Editing an antibody Fv against a Ramlibacter blue copper protein

The target is a blue (type 1) copper domain-containing protein from Ramlibacter, or possibly one domain of it: MSPLRAAAAVAAALPLLAAAATHTVTIENMKFQPEALQVKKGDQVIWLNKDLVPHTATAAGKFDSGAIASGKSWRWTAKSAGTVAYVCTYHPGMKGSVTVK

The starting binder is an antibody Fv: VH: QVQLVQSGAEVKKPGASVKVSCKASGYTFTDYGIHWVRQAPGQGLEWIGYINADPGYTYYNQKFKNRVTMTRDTSTSTAYMELSRLRSEDTAVYYCARFNVNIGYYALALDIWGQGTTLTVSS VL: DIQMTQSPSSLSASVGDRVTITCKASQSVSYGSFNGLNWYQQKPGKAPKLLIYAASRLQSGVPSRFSGSGSGTDFTLTISPVQAEDFATYYCQQVYGRTITFGAGTKLELK

This is the structural model for those sequences.
Amino acid sequence: MSPLRAAAAVAAALPLLAAAATHTVTIENMKFQPEALQVKKGDQVIWLNKDLVPHTATAAGKFDSGAIASGKSWRWTAKSAGTVAYVCTYHPGMKGSVTVK
Amino acid sequence: QVQLVQSGAEVKKPGASVKVSCKASGYTFTDYGIHWVRQAPGQGLEWIGYINADPGYTYYNQKFKNRVTMTRDTSTSTAYMELSRLRSEDTAVYYCARFNVNIGYYALALDIWGQGTTLTVSS
Amino acid sequence: DIQMTQSPSSLSASVGDRVTITCKASQSVSYGSFNGLNWYQQKPGKAPKLLIYAASRLQSGVPSRFSGSGSGTDFTLTISPVQAEDFATYYCQQVYGRTITFGAGTKLELK
Repeated sequence: MSPLRAAAAVAAALPLLAAAATHTVTIENMKFQPEALQVKKGDQVIWLNKDLVPHTATAAGKFDSGAIASGKSWRWTAKSAGTVAYVCTYHPGMKGSVTVK
Repeated sequence: QVQLVQSGAEVKKPGASVKVSCKASGYTFTDYGIHWVRQAPGQGLEWIGYINADPGYTYYNQKFKNRVTMTRDTSTSTAYMELSRLRSEDTAVYYCARFNVNIGYYALALDIWGQGTTLTVSS
Repeated sequence: DIQMTQSPSSLSASVGDRVTITCKASQSVSYGSFNGLNWYQQKPGKAPKLLIYAASRLQSGVPSRFSGSGSGTDFTLTISPVQAEDFATYYCQQVYGRTITFGAGTKLELK
């Protein structure tokens, strides 16, 4: 008969888990709302176009939504820390920023 | 052939509701939106609101916001407008019209119109 | 909301005339080369018909005697030469942001 072995349980402390968040920028009346957005690395950003005219969210070399038609949206994942300025390429003066921490 | 065919004329009493249908054919319904526009006798055109076919977001003229509901059924390519708490001032011809948001920036117009639905509101 | 002012409210013309209808927006409906201004024709008992979009672009099937011009706040529709079938009411309409607005209309009548 084999002797019973006592199993030692090692309780490992689980690290605090941070869930990725989703942020919405509404495009309404020719403006990005909020104009300046702060997010954490790994978060997602959705641009929702509430105007009748198409818009883009475009940051050269970083991201480009292409046309976001009326009532449509575009999703982007924040991967790199830093501040990204962006514009609508159809409408000069429509600008926003996303700061990734 | 691209067309919008609306439901028939309606006669209603004040306080009632009406639901007008607009059946699309000859194009991919989910690529477009529908505007609703009315015209009272002897008057100009008045915008009521907009619905896109996909995903069904709506935008209403504030004048109608508390009394109008726009819906659509993508399986039948049909848009609907419901107007509640009717008054005699709602007597008009109601049009649906197609709005193209997918051809590019310059095609933002009401390019195809339904035949109109006459609503008469009287006691 | 953007208000659209059409003038004149009515005018009389003969076949062969050149007519001009104006539309003024309460604020600019232009961004760069985009002009959010359309023109429609409506005959009695009929639905409106698109003539001109983006201020100056002719809709397919519309005769070249119709033309549009303008930018910012000031727009014109020109019919030259007027034909018998052109006697109707004309509407301008803006599309710029979240809403659309029509002008009050211009009735073109046979002199």

Binder residues are marked HC for the heavy chain and LC for the light chain; unmarked residues belong to the target. Numbering is sequential along each chain. All structures and outcomes here are computed predictions, and no binding has been measured.

The site consists mostly of loops. Target M30, L52, V53 and P54 offer a nonpolar surface, accompanied by the rings of Y90 and H91 and the charges of E28, K50 and K72. At the start, HC H35, HC Y50, HC F99 and LC V95 surround L52, whose backbone hydrogen bonds to that of LC G97. LC R98 forms a salt bridge with E28, and HC D54 another with K72. Each trial is made on, and compared with, the best design so far, called the template.

In trial 1, introduce HC Y57E and what you get is no real shift in predicted binding. The CDR-H2 tyrosine rests against G71, whereas the glutamate only grazes K50. The ring's contact therefore seems dispensable in this setting. The starting design remains the template.

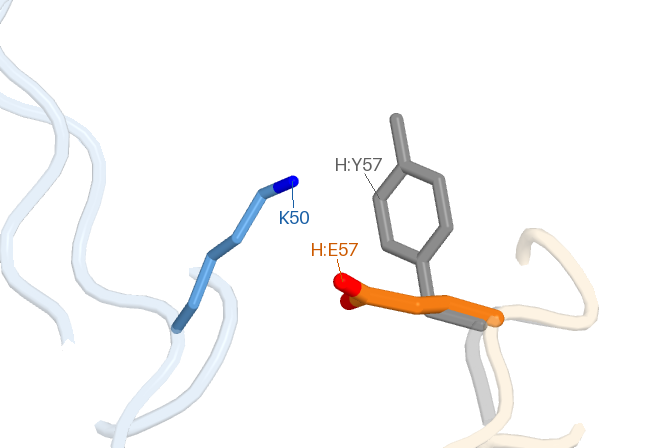
HC Y57E near target K50, with the old binder laid onto the new pose, the old side chain gray, the new one orange and the target blue. In every panel, a dashed line is a polar contact in that particular model; the discussion ignores those that don't recur across predictions.

Trial 2, HC Y50L/P55D with LC Y31K, is classified as affinity-neutral in the prediction. HC D55 gains a salt bridge with K72, and LC K31 keeps the contact with M30 while trading H91 for G93 and M94. However, HC L50 hardly reaches L52, and HC H35 and HC F99 lose their hold on it. The new charge pair may be offset by looser packing around that leucine. None of the edits is kept.

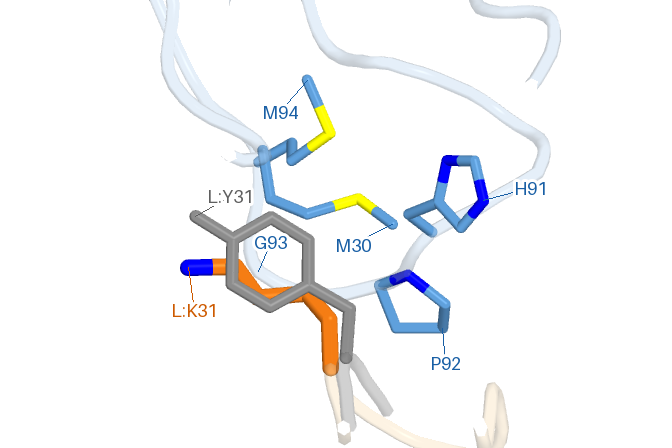
LC Y31K with target M30, H91, P92, G93 and M94, the old binder overlaid on the new pose.

In trial 3, the HC D54W/Y105F change is predicted to hurt binding. The tryptophan preserves a backbone hydrogen bond to K72 but cannot make the salt bridge. HC F105 loses touch with Y90, although HC Y106 takes up that contact, and HC N52 no longer bonds to the S70 backbone. The lost polar links are a plausible cost, but either edit could be responsible. Both are dropped.

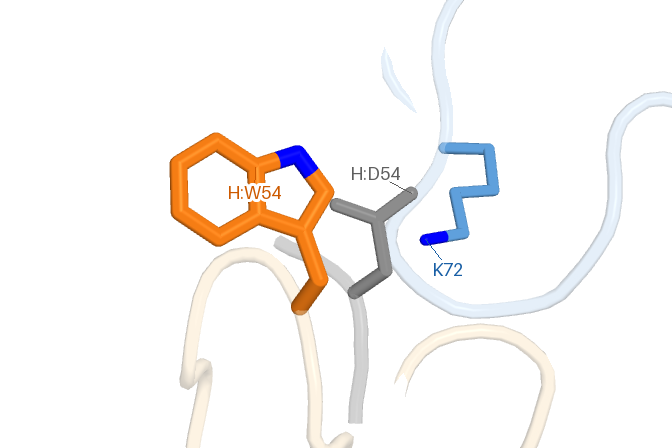
HC D54W beside target K72.

Under HC P55F/Y106F, in trial 4, the modelled affinity moves upward. The proline only skims G71 and K72, while HC F55 lies against L48, and HC I103 now meets A69. HC 106 has no steady contact before or after. The added nonpolar packing apparently outweighs the loss of both links between HC D54 and K72, though neither edit is tested alone. The pair becomes part of the template.

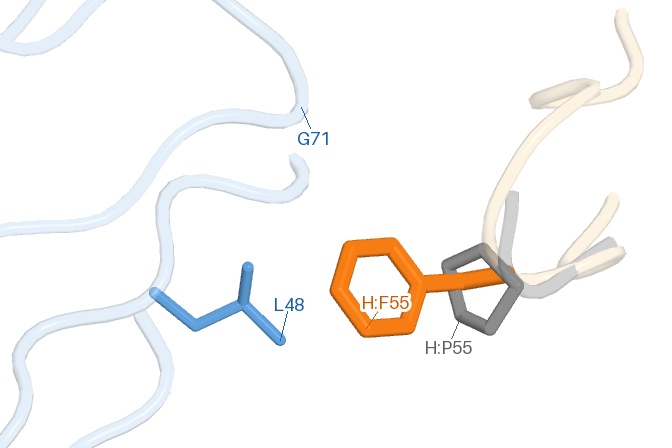
HC P55F with target L48 and G71, the old binder overlaid on the new pose.

With HC N52Y and LC G97W in place in trial 5, predicted binding is weaker than for the template. HC Y52 contacts G71 and hydrogen bonds to K72, where the asparagine barely reaches G71. LC W97 keeps the backbone bond to L52 and adds contacts with M30 and V53. These gains do not explain the decline, a reminder that more contact need not mean a better fit. The template stands.

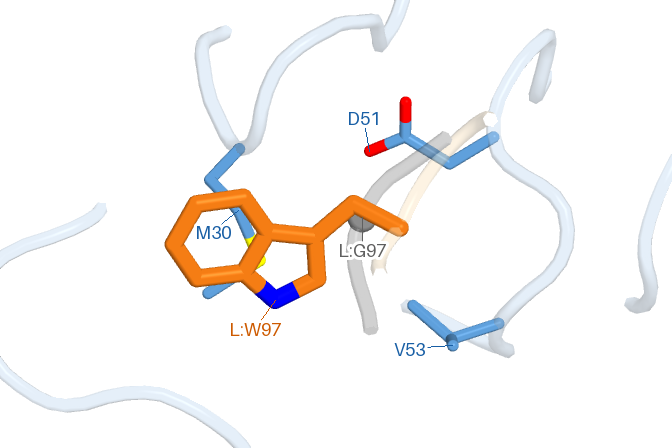
LC G97W with target M30, D51 and V53.

Trial 6 introduces LC Y31W, and the result is essentially no shift in computed binding. The CDR-L1 tyrosine touches H91, and the larger indole extends over V53, P54 and Y90 as well. The position seems to have room for a bigger ring without rewarding it, so the tyrosine stays.

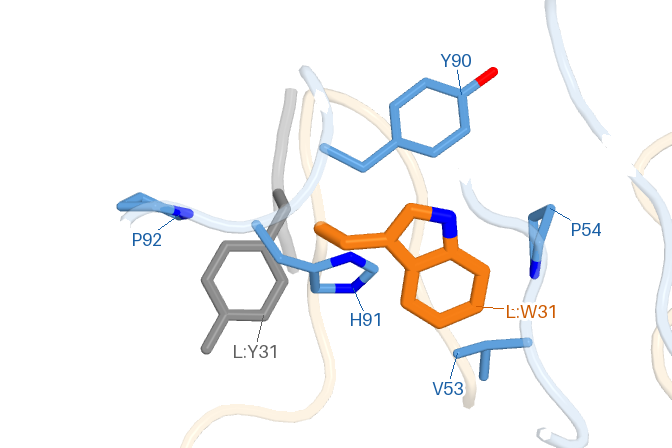
LC Y31W with target V53, P54, Y90, H91 and P92.

The trial 7 edit, HC F55L, is classed as affinity-enhancing in the prediction. The phenylalanine presses on L48, while the leucine only brushes L48 and G71. Lighter contact does not itself explain the gain; perhaps a smaller nonpolar side chain lets CDR-H2 settle more comfortably. As a lone edit, HC F55L earns the credit and is carried forward.

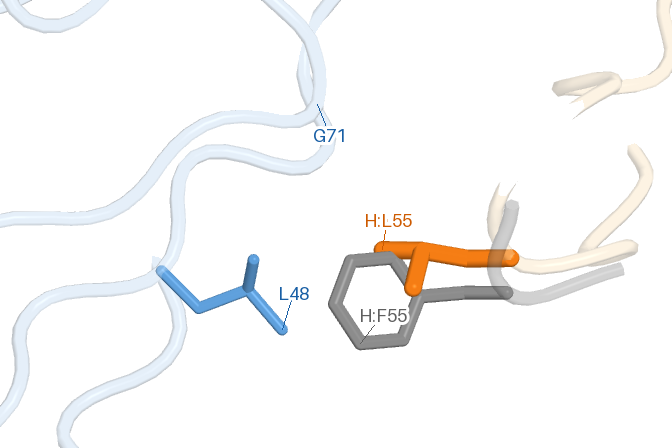
HC F55L beside target L48 and G71.

In trial 8, combining HC Y59R with LC G97T hurts predicted binding. In the template, HC Y59 lies against E28 and K50 and hydrogen bonds to both E28 and the K50 backbone. Arginine replaces all this with a salt bridge to E28. LC T97 adds contact with M30 and retains its backbone bond. A charge pair may be a poor substitute for the tyrosine's ring and hydroxyl, although the branched threonine could also contribute. Neither is retained.

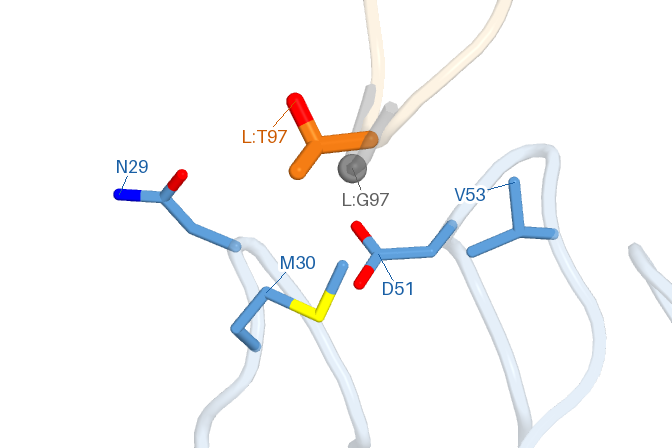
LC G97T with target N29, M30, D51 and V53.

Under HC G104A and LC G97A, in trial 9, the expected affinity rises. The methyl group of LC A97 reaches M30 while the backbone bond to L52 persists, and LC R98 gains packing against E28. HC 104 makes no steady contact as either residue. Alanine restricts the backbone more than glycine does, so either edit might also steady its CDR3 loop. Both enter the template.

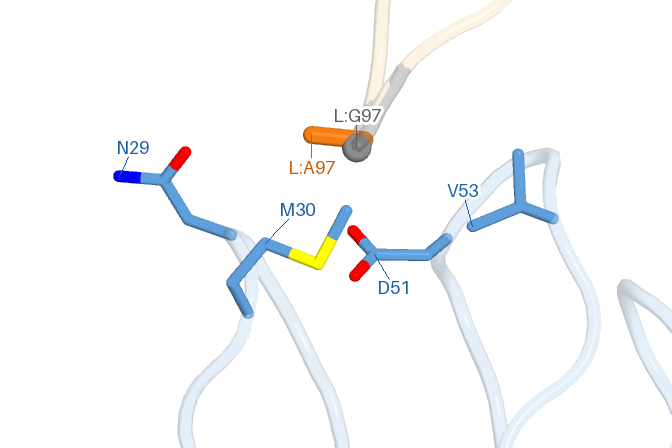
LC G97A with target N29, M30, D51 and V53.

With LC G36L in place in trial 10, modelled binding is weaker than for the template. The glycine has no lasting target contact, and the leucine reaches V53. Although LC Y31 also gains contacts, LC V95 loses L52 and V53, and LC A97 loses M30. The added bulk appears to displace CDR-L3 from the nonpolar patch. The glycine is kept.

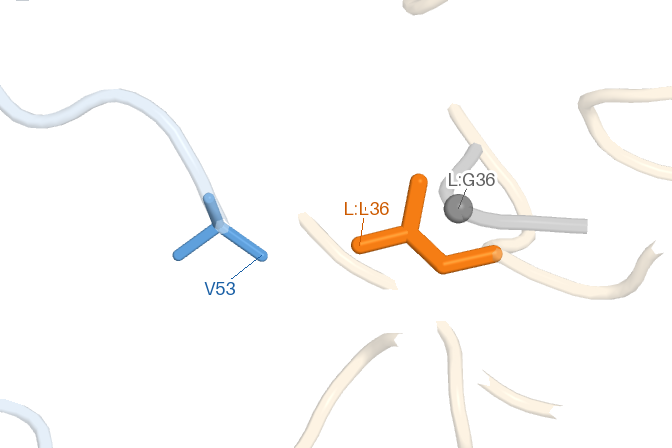
LC G36L beside target V53.

In trial 11, introduce HC F106L with LC G36F/A97G and you get a decline in predicted binding. HC F106, which by now sits against P54 and Y90, gives way to a leucine that scarcely meets P54. LC F36 reaches V53 and P54, but LC G97 gives up M30. Any of the three could be costly, and the result is consistent with LC 36 having little room for bulk. The template is unchanged.

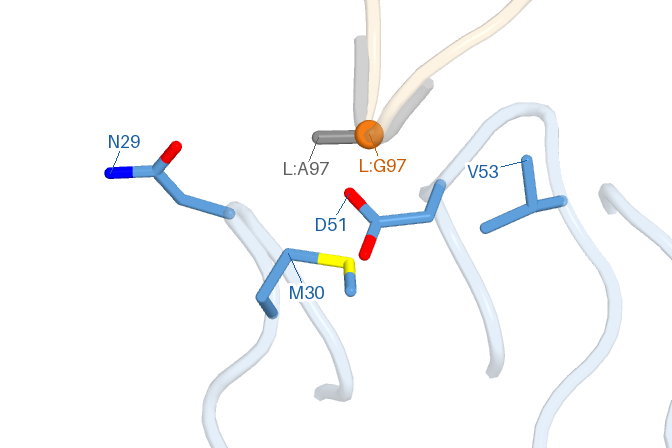
LC A97G with target N29, M30, D51 and V53.

Trial 12, HC Y50R/Y59W, is predicted to be affinity-reducing. HC R50 still touches L52 and adds a hydrogen bond to the K50 backbone. HC W59 remains against E28 but lacks the tyrosine's hydrogen bonds. Together with trial 8, this suggests that the hydroxyl of HC Y59 matters, though placing a charge beside L52 may carry its own penalty. Both edits are discarded.

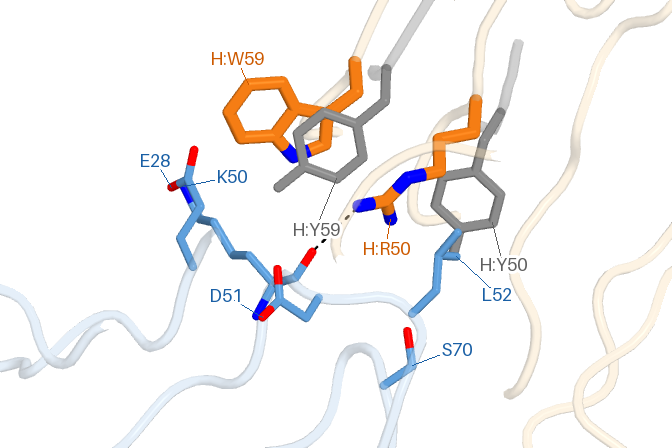
HC Y50R/Y59W with target E28, K50, D51, L52 and S70.

In trial 13, the HC F99Y/V101T change, together with LC Y96H, helps computed binding. HC Y99 preserves the ring contact with L52 and adds a hydrogen bond to its backbone. HC T101 only skims L52, A69 and S70, where the valine rests on S70, and LC H96 maintains the contact with M30. Elsewhere, LC Y31 gains V53, and LC F34 gains P54 and A67. The new hydrogen bond is an attractive explanation, but it is not isolated. All three edits join the template.

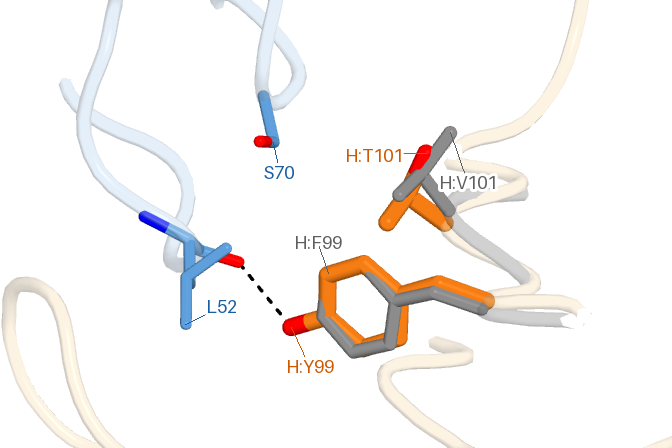
HC F99Y/V101T with target L52 and S70.

Under LC A97F, in trial 14, the predicted affinity hardly moves. The ring keeps the alanine's contacts and adds V53 and H91, while LC H96 loses M30 and HC Y59 loses its packing against E28. Gains and losses seem to balance. Since a large side chain is tolerated here, size alone is unlikely to explain trials 5 and 8. The alanine stays.

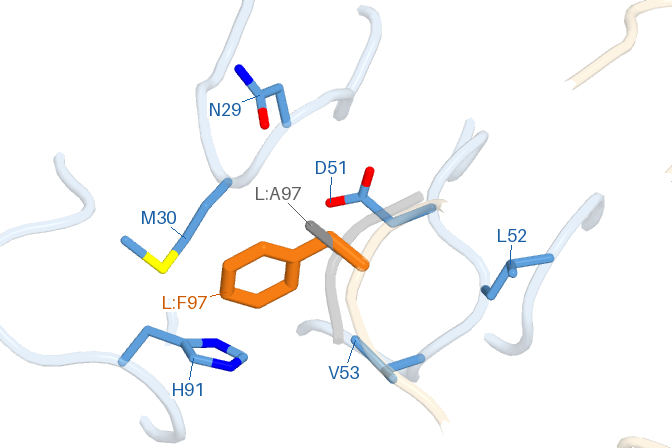
LC A97F with target N29, M30, D51, L52, V53 and H91.

With LC V95I in place in trial 15, expected binding is about the same as for the template. Both side chains lie against L52 and V53. HC F106 gains P54, while LC F34 loses P54, A67 and Y90. The extra carbon apparently redistributes nearby packing without improving it, and the valine is retained.

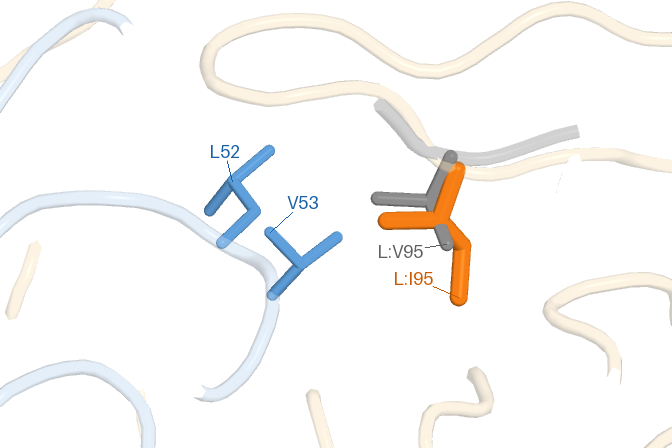
LC V95I beside target L52 and V53.

The best design is that of trial 13, which carries HC P55L/F99Y/V101T/G104A/Y106F and LC Y96H/G97A. It is predicted to bind far better than the start, and its interface is modelled with confidence.

Its sequence is: VH: QVQLVQSGAEVKKPGASVKVSCKASGYTFTDYGIHWVRQAPGQGLEWIGYINADLGYTYYNQKFKNRVTMTRDTSTSTAYMELSRLRSEDTAVYYCARYNTNIAYFALALDIWGQGTTLTVSS VL: DIQMTQSPSSLSASVGDRVTITCKASQSVSYGSFNGLNWYQQKPGKAPKLLIYAASRLQSGVPSRFSGSGSGTDFTLTISPVQAEDFATYYCQQVHARTITFGAGTKLELK

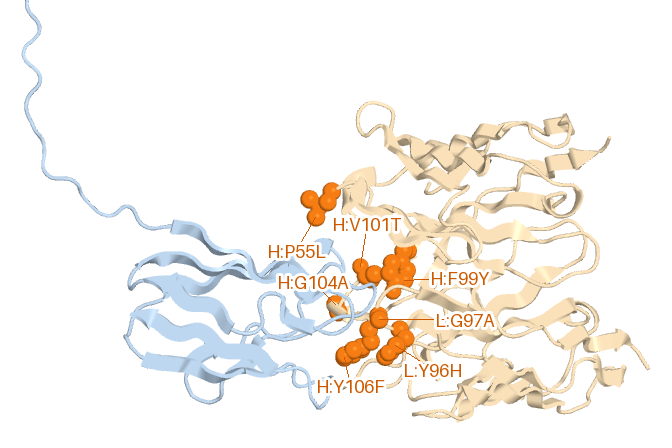
The final complex, with the target pale blue, the binder pale orange and side chains that differ from the start as orange spheres.

The predictions favor a binder that encloses target L52 and satisfies its backbone. HC H35, HC Y50, HC Y99 and LC V95 supply the enclosure, while HC Y99 and the backbone of LC A97 supply the hydrogen bonds. Aliphatic and aromatic side chains cover the surrounding surface: HC L108, LC Y31 and LC F34 share V53, P54, Y90 and H91, HC I103 meets A67 and A69, and LC H96 and LC A97 meet M30. Alanine is enough at LC 97, and leucine is preferred to phenylalanine at HC 55, opposite L48. For the polar patch at E28 and K50, the favored design keeps tyrosine at HC 59 and a salt-bridging arginine at LC 98.

The predictions argue against bulk at LC 36 and, less certainly because other edits accompany it, against replacement of HC Y59. Larger side chains at LC 31, LC 95 and LC 97, tried alone, bring no predicted benefit. Above all, they discourage new contacts that come at the expense of the packing around L52 and M30.